# Side-chain replacements in a minibinder against a flavin oxidoreductase

The starting design was an 82-residue minibinder whose three helices lay against strands and loops of a flavin oxidoreductase from Streptomycetaceae. Nothing was measured experimentally; all structures and effects on binding were computational predictions.

Target sequence: MTTAPGSAVAAGDGPGATQRRAAPAGPGARALREVLGRYATGVTVVTCGPLHAPTGVTVNSFTSVSLNPPLILWCLARSSRSREAFTTAEYFAVNVLAAGQRDLATRFSGPADRFQGLTPRPGPRGEPLLPGAAAVLCCRRTAVVPAGDHLVFLGAVEHHARTADRTLLFADGAYHEGPPPPLPPGGARPG

Starting binder sequence: DDDDDEEDDKILPSAKLKRAIDFLERTLPRTQRSYRSVVGKGGLDAEDEADAALYARQINVLEALIAHLKAKQRRRRRRAAR

This is the structural model for those sequences.
Amino acid sequence: MTTAPGSAVAAGDGPGATQRRAAPAGPGARALREVLGRYATGVTVVTCGPLHAPTGVTVNSFTSVSLNPPLILWCLARSSRSREAFTTAEYFAVNVLAAGQRDLATRFSGPADRFQGLTPRPGPRGEPLLPGAAAVLCCRRTAVVPAGDHLVFLGAVEHHARTADRTLLFADGAYHEGPPPPLPPGGARPG
Amino acid sequence: DDDDDEEDDKILPSAKLKRAIDFLERTLPRTQRSYRSVVGKGGLDAEDEADAALYARQINVLEALIAHLKAKQRRRRRRAAR
């Protein structure tokens, strides 16, 4: 069976959307969002809280801050329904999504019960980990910094792991499959 | 406005703001030293170039975050002086 070559899969709101809609965007704000969308990113779901009452949100604002000490940041809209959970929780996990996890990315951007039917595993501090992620970073929240219409969360990385899966990318309002991971010397590249 | 300032003060009280600035200001020179160590080598290979690019990005983020926090601190001092 032959299928047409896949192009990037379009996503509705994508990982940059807020849980609660901001005021209707004017032409300038929409134009800025379109320019920002040209910058390709990975896709993460950031999770916190106990396994019986977990919280999670799709984010593409994740970035590394320092290796020593190991620090990262990510940004959450002030209007997010997850705001209280993340500002209260001492620990959170960054679940870097694999290329096959586009449906999780859209689920954790949307309004429905995000964890229905999922069985997260506990991280070292009890934080929820999503199975199948391409990488995970388990973090202690070290600061919450207000910045315009977002809160910047700074985290100290306490534990991390990765797989050989391709990552999920987001650019131009659409999801894309990431490249094969780098090969070790003499190794074959996944196709 | 005053309502945004009050909310920001609750999210990041002055003691935590000071601690964040102090922490990041201690972190920045460690990253700068790592950057200098890599770029000071003769004959940078591809791994060295990737490391240098990572450190440069981290330095930019650290500097921006420190500057942002210090601006908040100055705004609070100005508000308190009135």
């Amino acid at each position: 069976m032959t299928t047409a070559p896949g192009s990037a899969v379009a996503a509705g709101d994508g990982p940059g959307a807020t849980q609660r809609r901001a005021a209707p965007a004017g032409p300038g704000a929409r134009a800025l969002r379109e320019v920002l969308g040209r910058y390709a990113t990975g896709v993460t779901v950031v999770t916190c809280g106990p396994l019986h009452a977990p919280t999670g949100v799709t984010v593409n604002s994740f970035t590394s801050v320092s290796l020593n000490p190991p620090l990262i940041l990510w940004c959450l809209a002030r209007s997010s329904r997850s705001r209280e959970a993340f500002t209260t929780a001492e620990y959170f996990a960054v679940n870097v999504l694999a290329a096959g996890q586009r449906d999780l990315a859209t689920r954790f951007s949307g309004p429905a019960d995000r964890f229905q039917g999922l069985t997260p595993r506990p991280g070292p501090r009890g934080e929820p980990l999503l199975p199948g992620a391409a990488a995970v970073l388990c973090c202690r929240r070290t600061a919450v910094v207000p910045a315009g219409d977002h809160l910047v969360f700074l985290g100290a990385v306490e534990h991390h792991a990765r797989t050989a899966d391709r990552t999920l990318l987001f650019a131009d309002g659409a999801y894309h499959e990431g490249p094969p991971p780098p090969l070790p010397p003499g190794g074959a590249r996944p196709g | 406005d005053d309502d945004d300032d009050e909310e920001d003060d609750k999210i990041l009280p002055s003691a935590k703001l000071k601690r964040a600035i102090d922490f990041l200001e201690r972190t920045l020179p460690r990253t700068q030293r790592s950057y200098r160590s890599v770029v000071g080598k003769g004959g940078l290979d591809a791994e060295d170039e990737a490391d240098a690019a990572l450190y440069a990005r981290q330095i930019n983020v650290l500097e921006a975050l420190i500057a942002h926090l210090k601006a908040k601190q100055r705004r609070r001092r100005r508000r308190a002086a009135r």

On binder helix 1, E7 and D8 formed salt bridges with target R83 and R78, respectively, while I11 and the adjoining loop residue L12 covered target V144 to P146. Helix 2 set F23, T27 and R30 against target N68, P69 and L71. Helix 3 met target V65 to L67 through L54, Q58 and L62, and target V145 to A147 through H68, L69 and K72.

Each step applied paired replacements to the running best binder, and they were carried forward only if predicted binding improved.

## 1. D8->P + L12->F

Binder D8 had paired with target R78 and touched P146; binder L12 had covered target V145 and P146. In the model, D8->P + L12->F appeared severely detrimental to binding. No reliable pose emerged. Proline removed a charge and may have distorted helix 1, although crowding by phenylalanine could also have contributed.

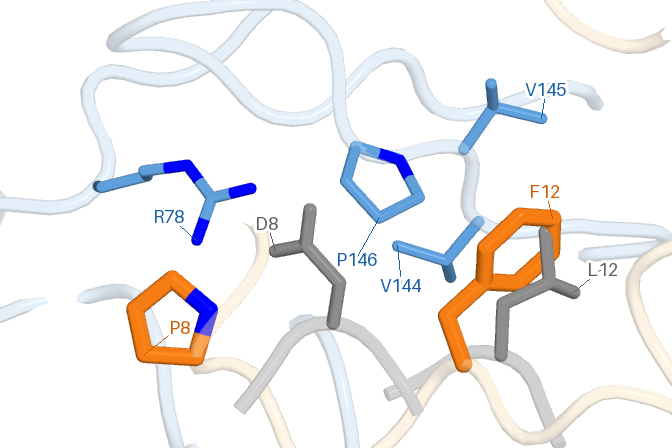
D8->P + L12->F near target R78 and V144 to P146, with old side chains gray, new ones orange and target residues blue. Here and below, any dashes link polar atoms that lie close in one sampled model; the description keeps to bonds found in a majority of the models.

## 2. V61->N + H68->L

Binder V61 had grazed target S64, V65 and L73; binder H68 had hydrogen-bonded to the target P146 backbone and touched A147. With these replacements, the binder was predicted to rank below the running best. N61 bonded to target T63 and the S64 backbone, while L68 met target V145. These gains perhaps failed to offset the lost histidine bond.

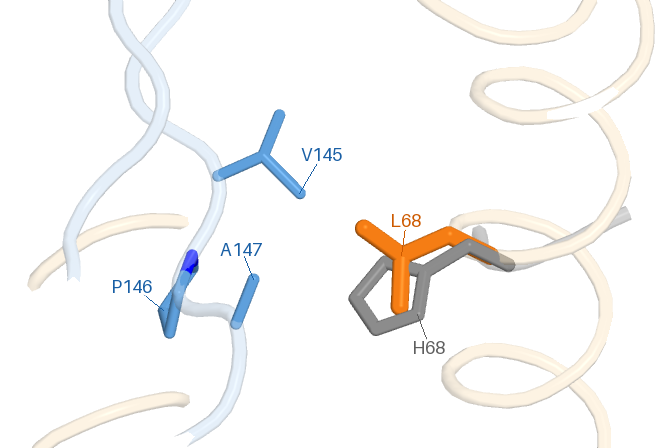
H68->L beside target V145, P146 and A147.

## 3. D4->R + Q58->H

Binder D4 had lacked a lasting contact, while Q58 had rested on target V65 and S66. Checked in silico, the pair looked like an upgrade and entered the running best. H58 hydrogen-bonded to target S64 and packed along S64 to L67. R4 bonded to the target G148 backbone and lay against R78 despite their like charges; binder E7 gained a salt bridge to that target arginine. Either replacement could have supplied the benefit.

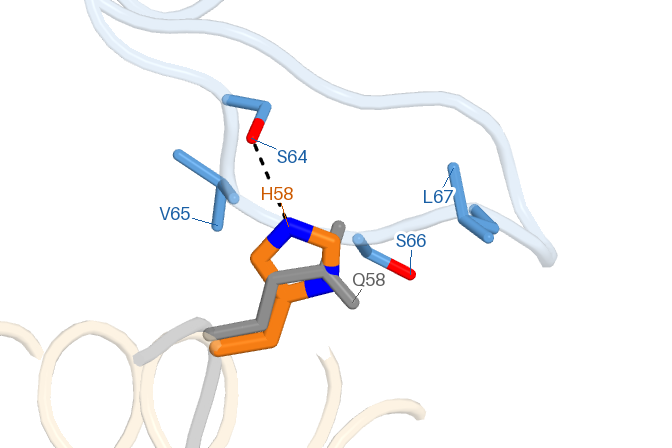
Q58->H beside target S64 to L67.

## 4. L54->A + R57->V

Binder L54 had leaned on target L67, and binder R57 had hydrogen-bonded to target T63 and S64. After these replacements, the complex was predicted to form far less readily. Neither new residue kept a steady contact, suggesting that both were too short.

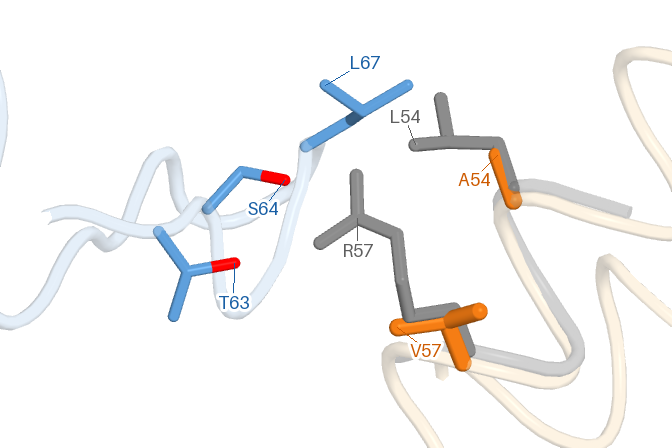
L54->A + R57->V near target T63, S64 and L67.

## 5. D8->R + L69->F

Binder D8 had engaged target R78 and P146, and binder L69 had touched target V145. Computationally, D8->R + L69->F appeared strongly detrimental to binding. The binder could not be placed with confidence. Repulsion from target R78 was a plausible cause, as was excess bulk against V145.

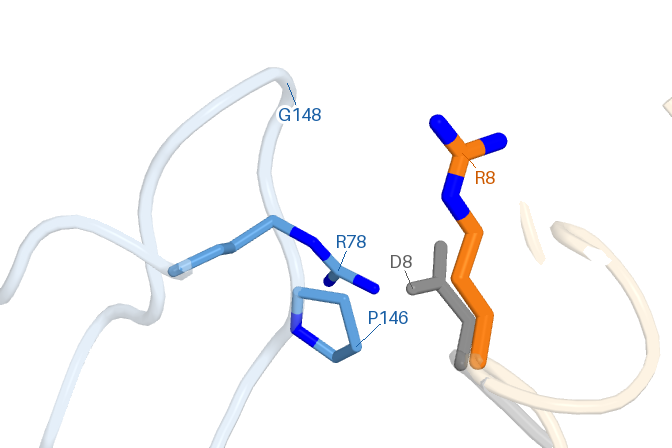
D8->R near target R78, P146 and G148.

## 6. R4->E + V61->L

Binder R4 had contacted target R78 and G148, and binder V61 had rested on target V65. With this pair, the binder was expected to rank alongside the running best. E4 only brushed the former partners, whereas L61 added target L73 and binder L24 reached target L154. Extra packing may have balanced the lost backbone bond.

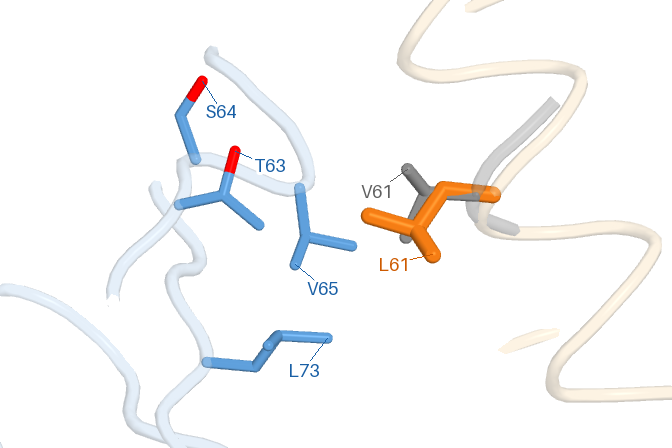
V61->L near target T63 to V65 and L73.

## 7. R4->F + F23->I

Binder R4 had met target R78 and G148, while binder F23 had covered target P69 and L71. Evaluated in silico, the pair looked neutral. F4 lay against target R78, and I23 had no persistent partner. Neither the G148 bond nor the ring at binder position 23 seemed indispensable, though compensation remained possible.

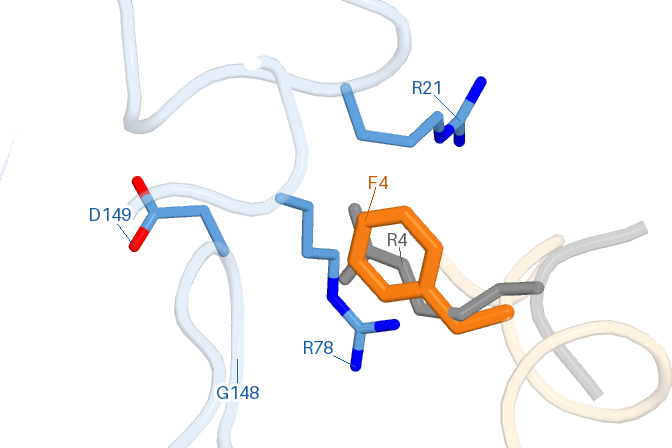
R4->F near target R78, G148 and D149.

## 8. L12->M + L54->Y

Binder L12 and L54 had packed against target P146 and L67, respectively. Following these replacements, the complex was expected to form much less readily. M12 shifted to target V145, while Y54 left target L67 and merely skimmed S64. Leucine's compact, branched shape probably suited one or both sites better.

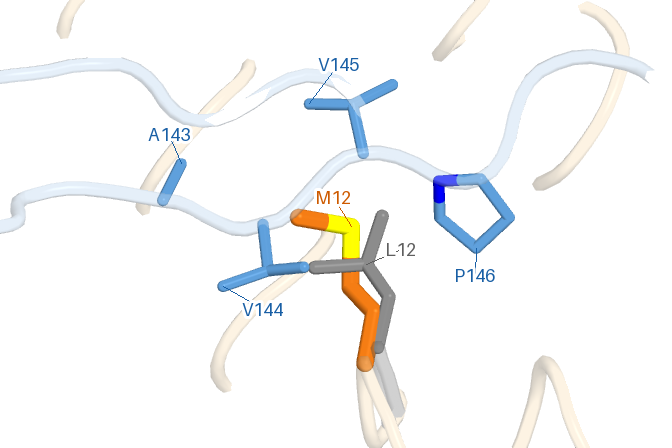
L12->M beside target A143 to P146.

## 9. L65->M + K72->L

Binder L65 had lightly touched target L73, V152 and L154; binder K72 had rested on target P146. In the prediction, L65->M + K72->L appeared inconsequential for binding. M65 settled against target L73, V145 and V152, but L72 made only glancing contact and binder E7 lost its bridge to target R78. Gains and losses may have cancelled.

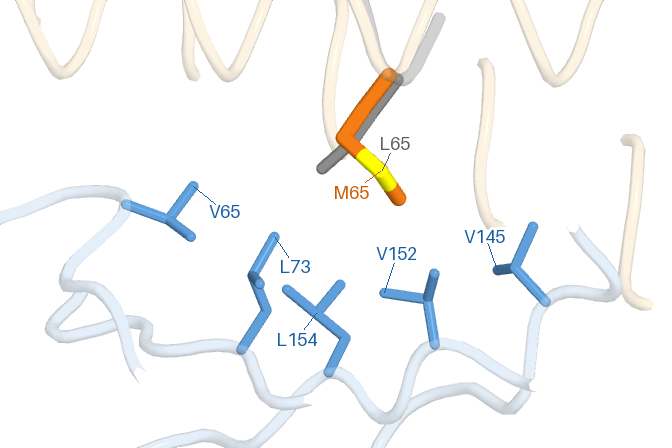
L65->M among target L73, V145, V152 and L154.

## 10. T27->W + L65->M

Binder T27 had sat against target P69, with binder L65 grazing target L73, V152 and L154. With these replacements, the binder was predicted to rank far below the running best. W27 retained target P69 and M65 met target V152, but binder F23 lost P69, and hydrogen bonds to target N68 and S64 disappeared. Since M65 had been tolerated in step 9, tryptophan's bulk was the likelier cause.

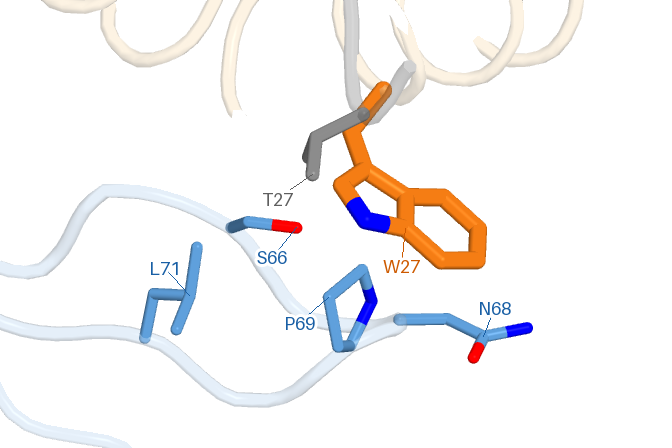
T27->W near target N68, P69 and L71.

## 11. T27->F + H58->Y

Binder T27 had touched target P69, and binder H58 had spanned target S64 to L67. Examined in silico, the pair looked like a major downgrade. No dependable arrangement was found, so contacts offered no explanation. Either enlarged side chain might have obstructed a close approach.

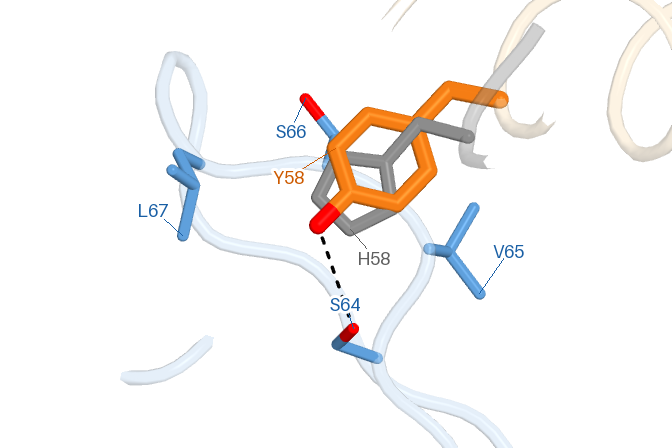
H58->Y beside target S64 to L67.

## 12. L69->P + K72->R

Binder L69 and K72 had lain against target V145 and P146, respectively. Once they were replaced, the complex was predicted to form far less readily. The new proline still touched target V145, but R72 disengaged and binder R57 lost its bonds to target T63 and S64. Such distant losses suggested that proline had distorted helix 3.

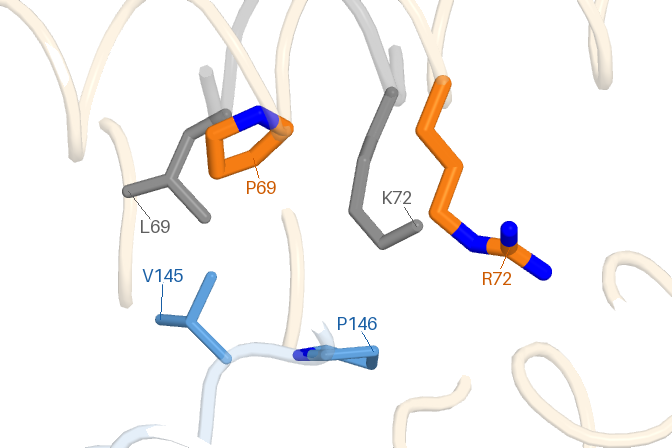
L69->P + K72->R beside target V145 and P146.

## 13. R57->P + H68->E

Binder R57 had hydrogen-bonded to target T63 and S64, and binder H68 to the target P146 backbone. As modelled, R57->P + H68->E appeared highly detrimental to binding. P57 held no stable contact, and E68 scarcely reached target V145 and P146. Neither new side chain ordinarily donates hydrogen bonds, which may have mattered alongside helix strain from proline.

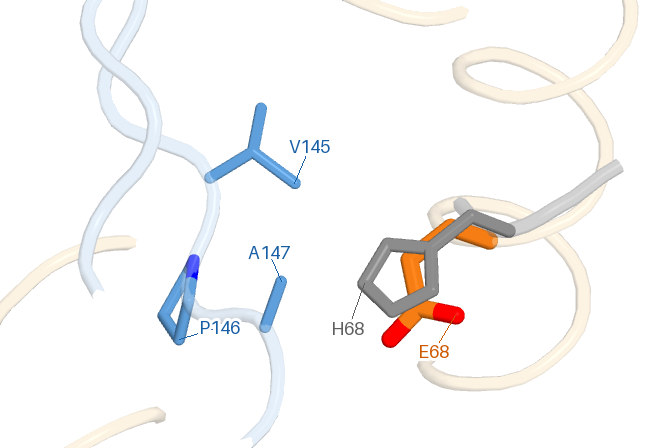
H68->E beside target V145 to A147.

## 14. T31->L + H58->I

Binder T31 had brushed target S66, while binder H58 had bonded to target S64 and packed through L67. With this pair, the binder was expected to rank far below the running best. Its placement became uncertain. Losing histidine's flat, hydrogen-bonding ring was a plausible reason, consistent with step 11, but an effect of L31 could not be excluded.

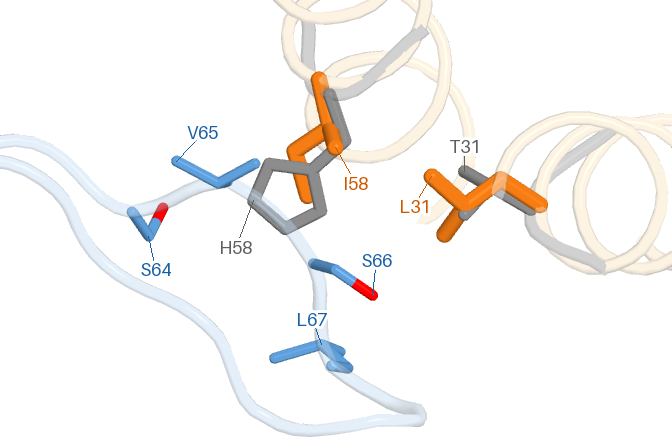
T31->L + H58->I, overlaid on the earlier design's pose, near target S64 to L67.

## 15. L65->T + L69->A

Binder L65 had skimmed target L73, V152 and L154, and binder L69 had covered target V145. Checked in silico, the pair looked like a substantial downgrade. Both smaller residues made only faint contact, and binder I11, R30 and R57 each lost interactions. Helix 3 apparently needed hydrophobic volume here to seat the binder.

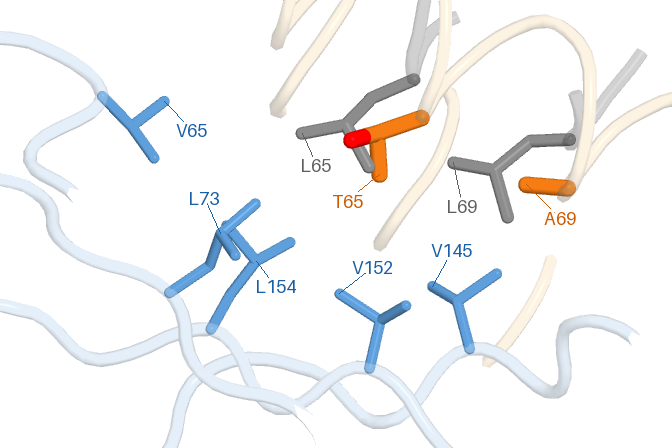
L65->T + L69->A near target L73, V145, V152 and L154.

## 16. E7->D + D8->N

Binder E7 had bridged target R78 and R83, while binder D8 had paired with R78 and touched target P146. After these replacements, the complex was predicted to form about as readily. D7 preserved the bridges, and N8 hydrogen-bonded to target R78 while retaining P146. A neutral polar residue thus seemed sufficient at binder position 8, at least beside an acid.

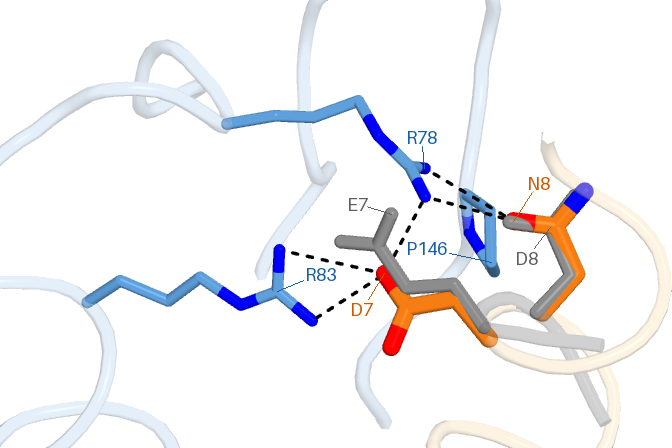
E7->D + D8->N near target R78, R83 and P146.

## 17. A20->L + R57->K

Binder A20 had hardly reached target A143, and binder R57 had bonded to target T63 and S64. In the model, A20->L + R57->K appeared beneficial to binding, and both were carried forward. L20 packed against target A143, while K57 preserved the hydrogen bonds. Binder L12 regained target V145, although binder I11 lost target L151. Leucine plausibly filled a gap, but its contribution was not separated from lysine's.

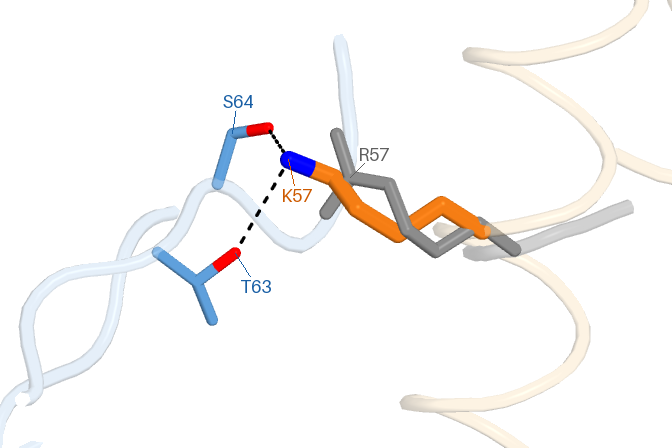
R57->K beside target T63 and S64.

## 18. S37->E + K72->M

Binder S37 had lacked a regular partner, and K72 had leaned on target P146. With these replacements, the binder was predicted to rank alongside the running best. E37 remained unengaged and M72 kept target P146, suggesting that this contact relied on chain packing more than charge.

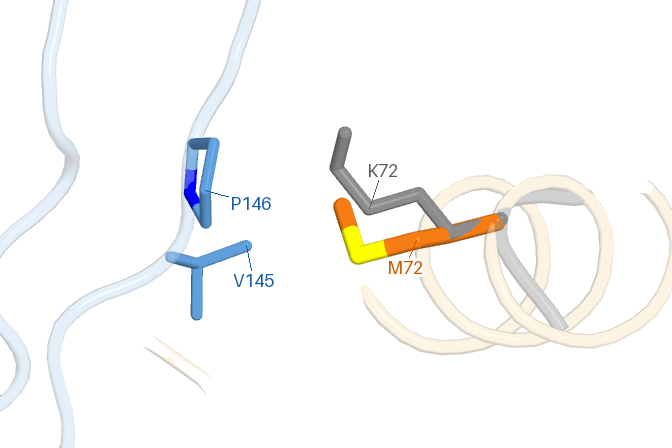
K72->M beside target V145 and P146.

## The resulting design and the target's preferences

The best design carried D4->R + Q58->H from step 3 and A20->L + R57->K from step 17. It was predicted to bind far better than the start, with a confidently modelled interface.

Final binder sequence: DDDRDEEDDKILPSAKLKRLIDFLERTLPRTQRSYRSVVGKGGLDAEDEADAALYAKHINVLEALIAHLKAKQRRRRRRAAR

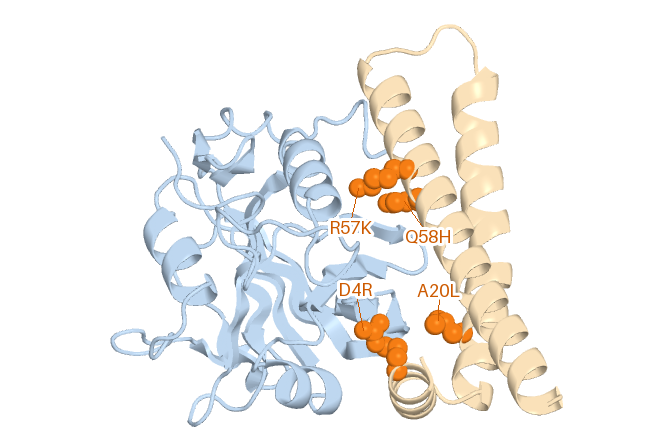
The final complex, with the target pale blue, the binder pale orange and side chains differing from the start as orange spheres.

Because replacements came in pairs, preferences at single positions remained inferences. Along target T63 to L67, the predictions favored leucine at binder position 54, a long hydrogen-bond donor at 57 and histidine at 58. Over the hydrophobic surface of target V65, L73 and A143 to P146, they favored sizeable aliphatic residues at binder positions 11, 12, 20, 61, 62, 65 and 69, with H68 bonding to the target backbone. Facing target R78 and R83, they favored an acid at binder position 7 and an acid or amide at 8.

Binder positions 4, 23 and 37 tolerated change, and 72 accepted nonpolar chains. The predictions argued against proline in the contacting helices, arginine at 8, large aromatics at 12, 27, 54, 58 or 69, and shortened side chains at 54, 57, 65 or 69.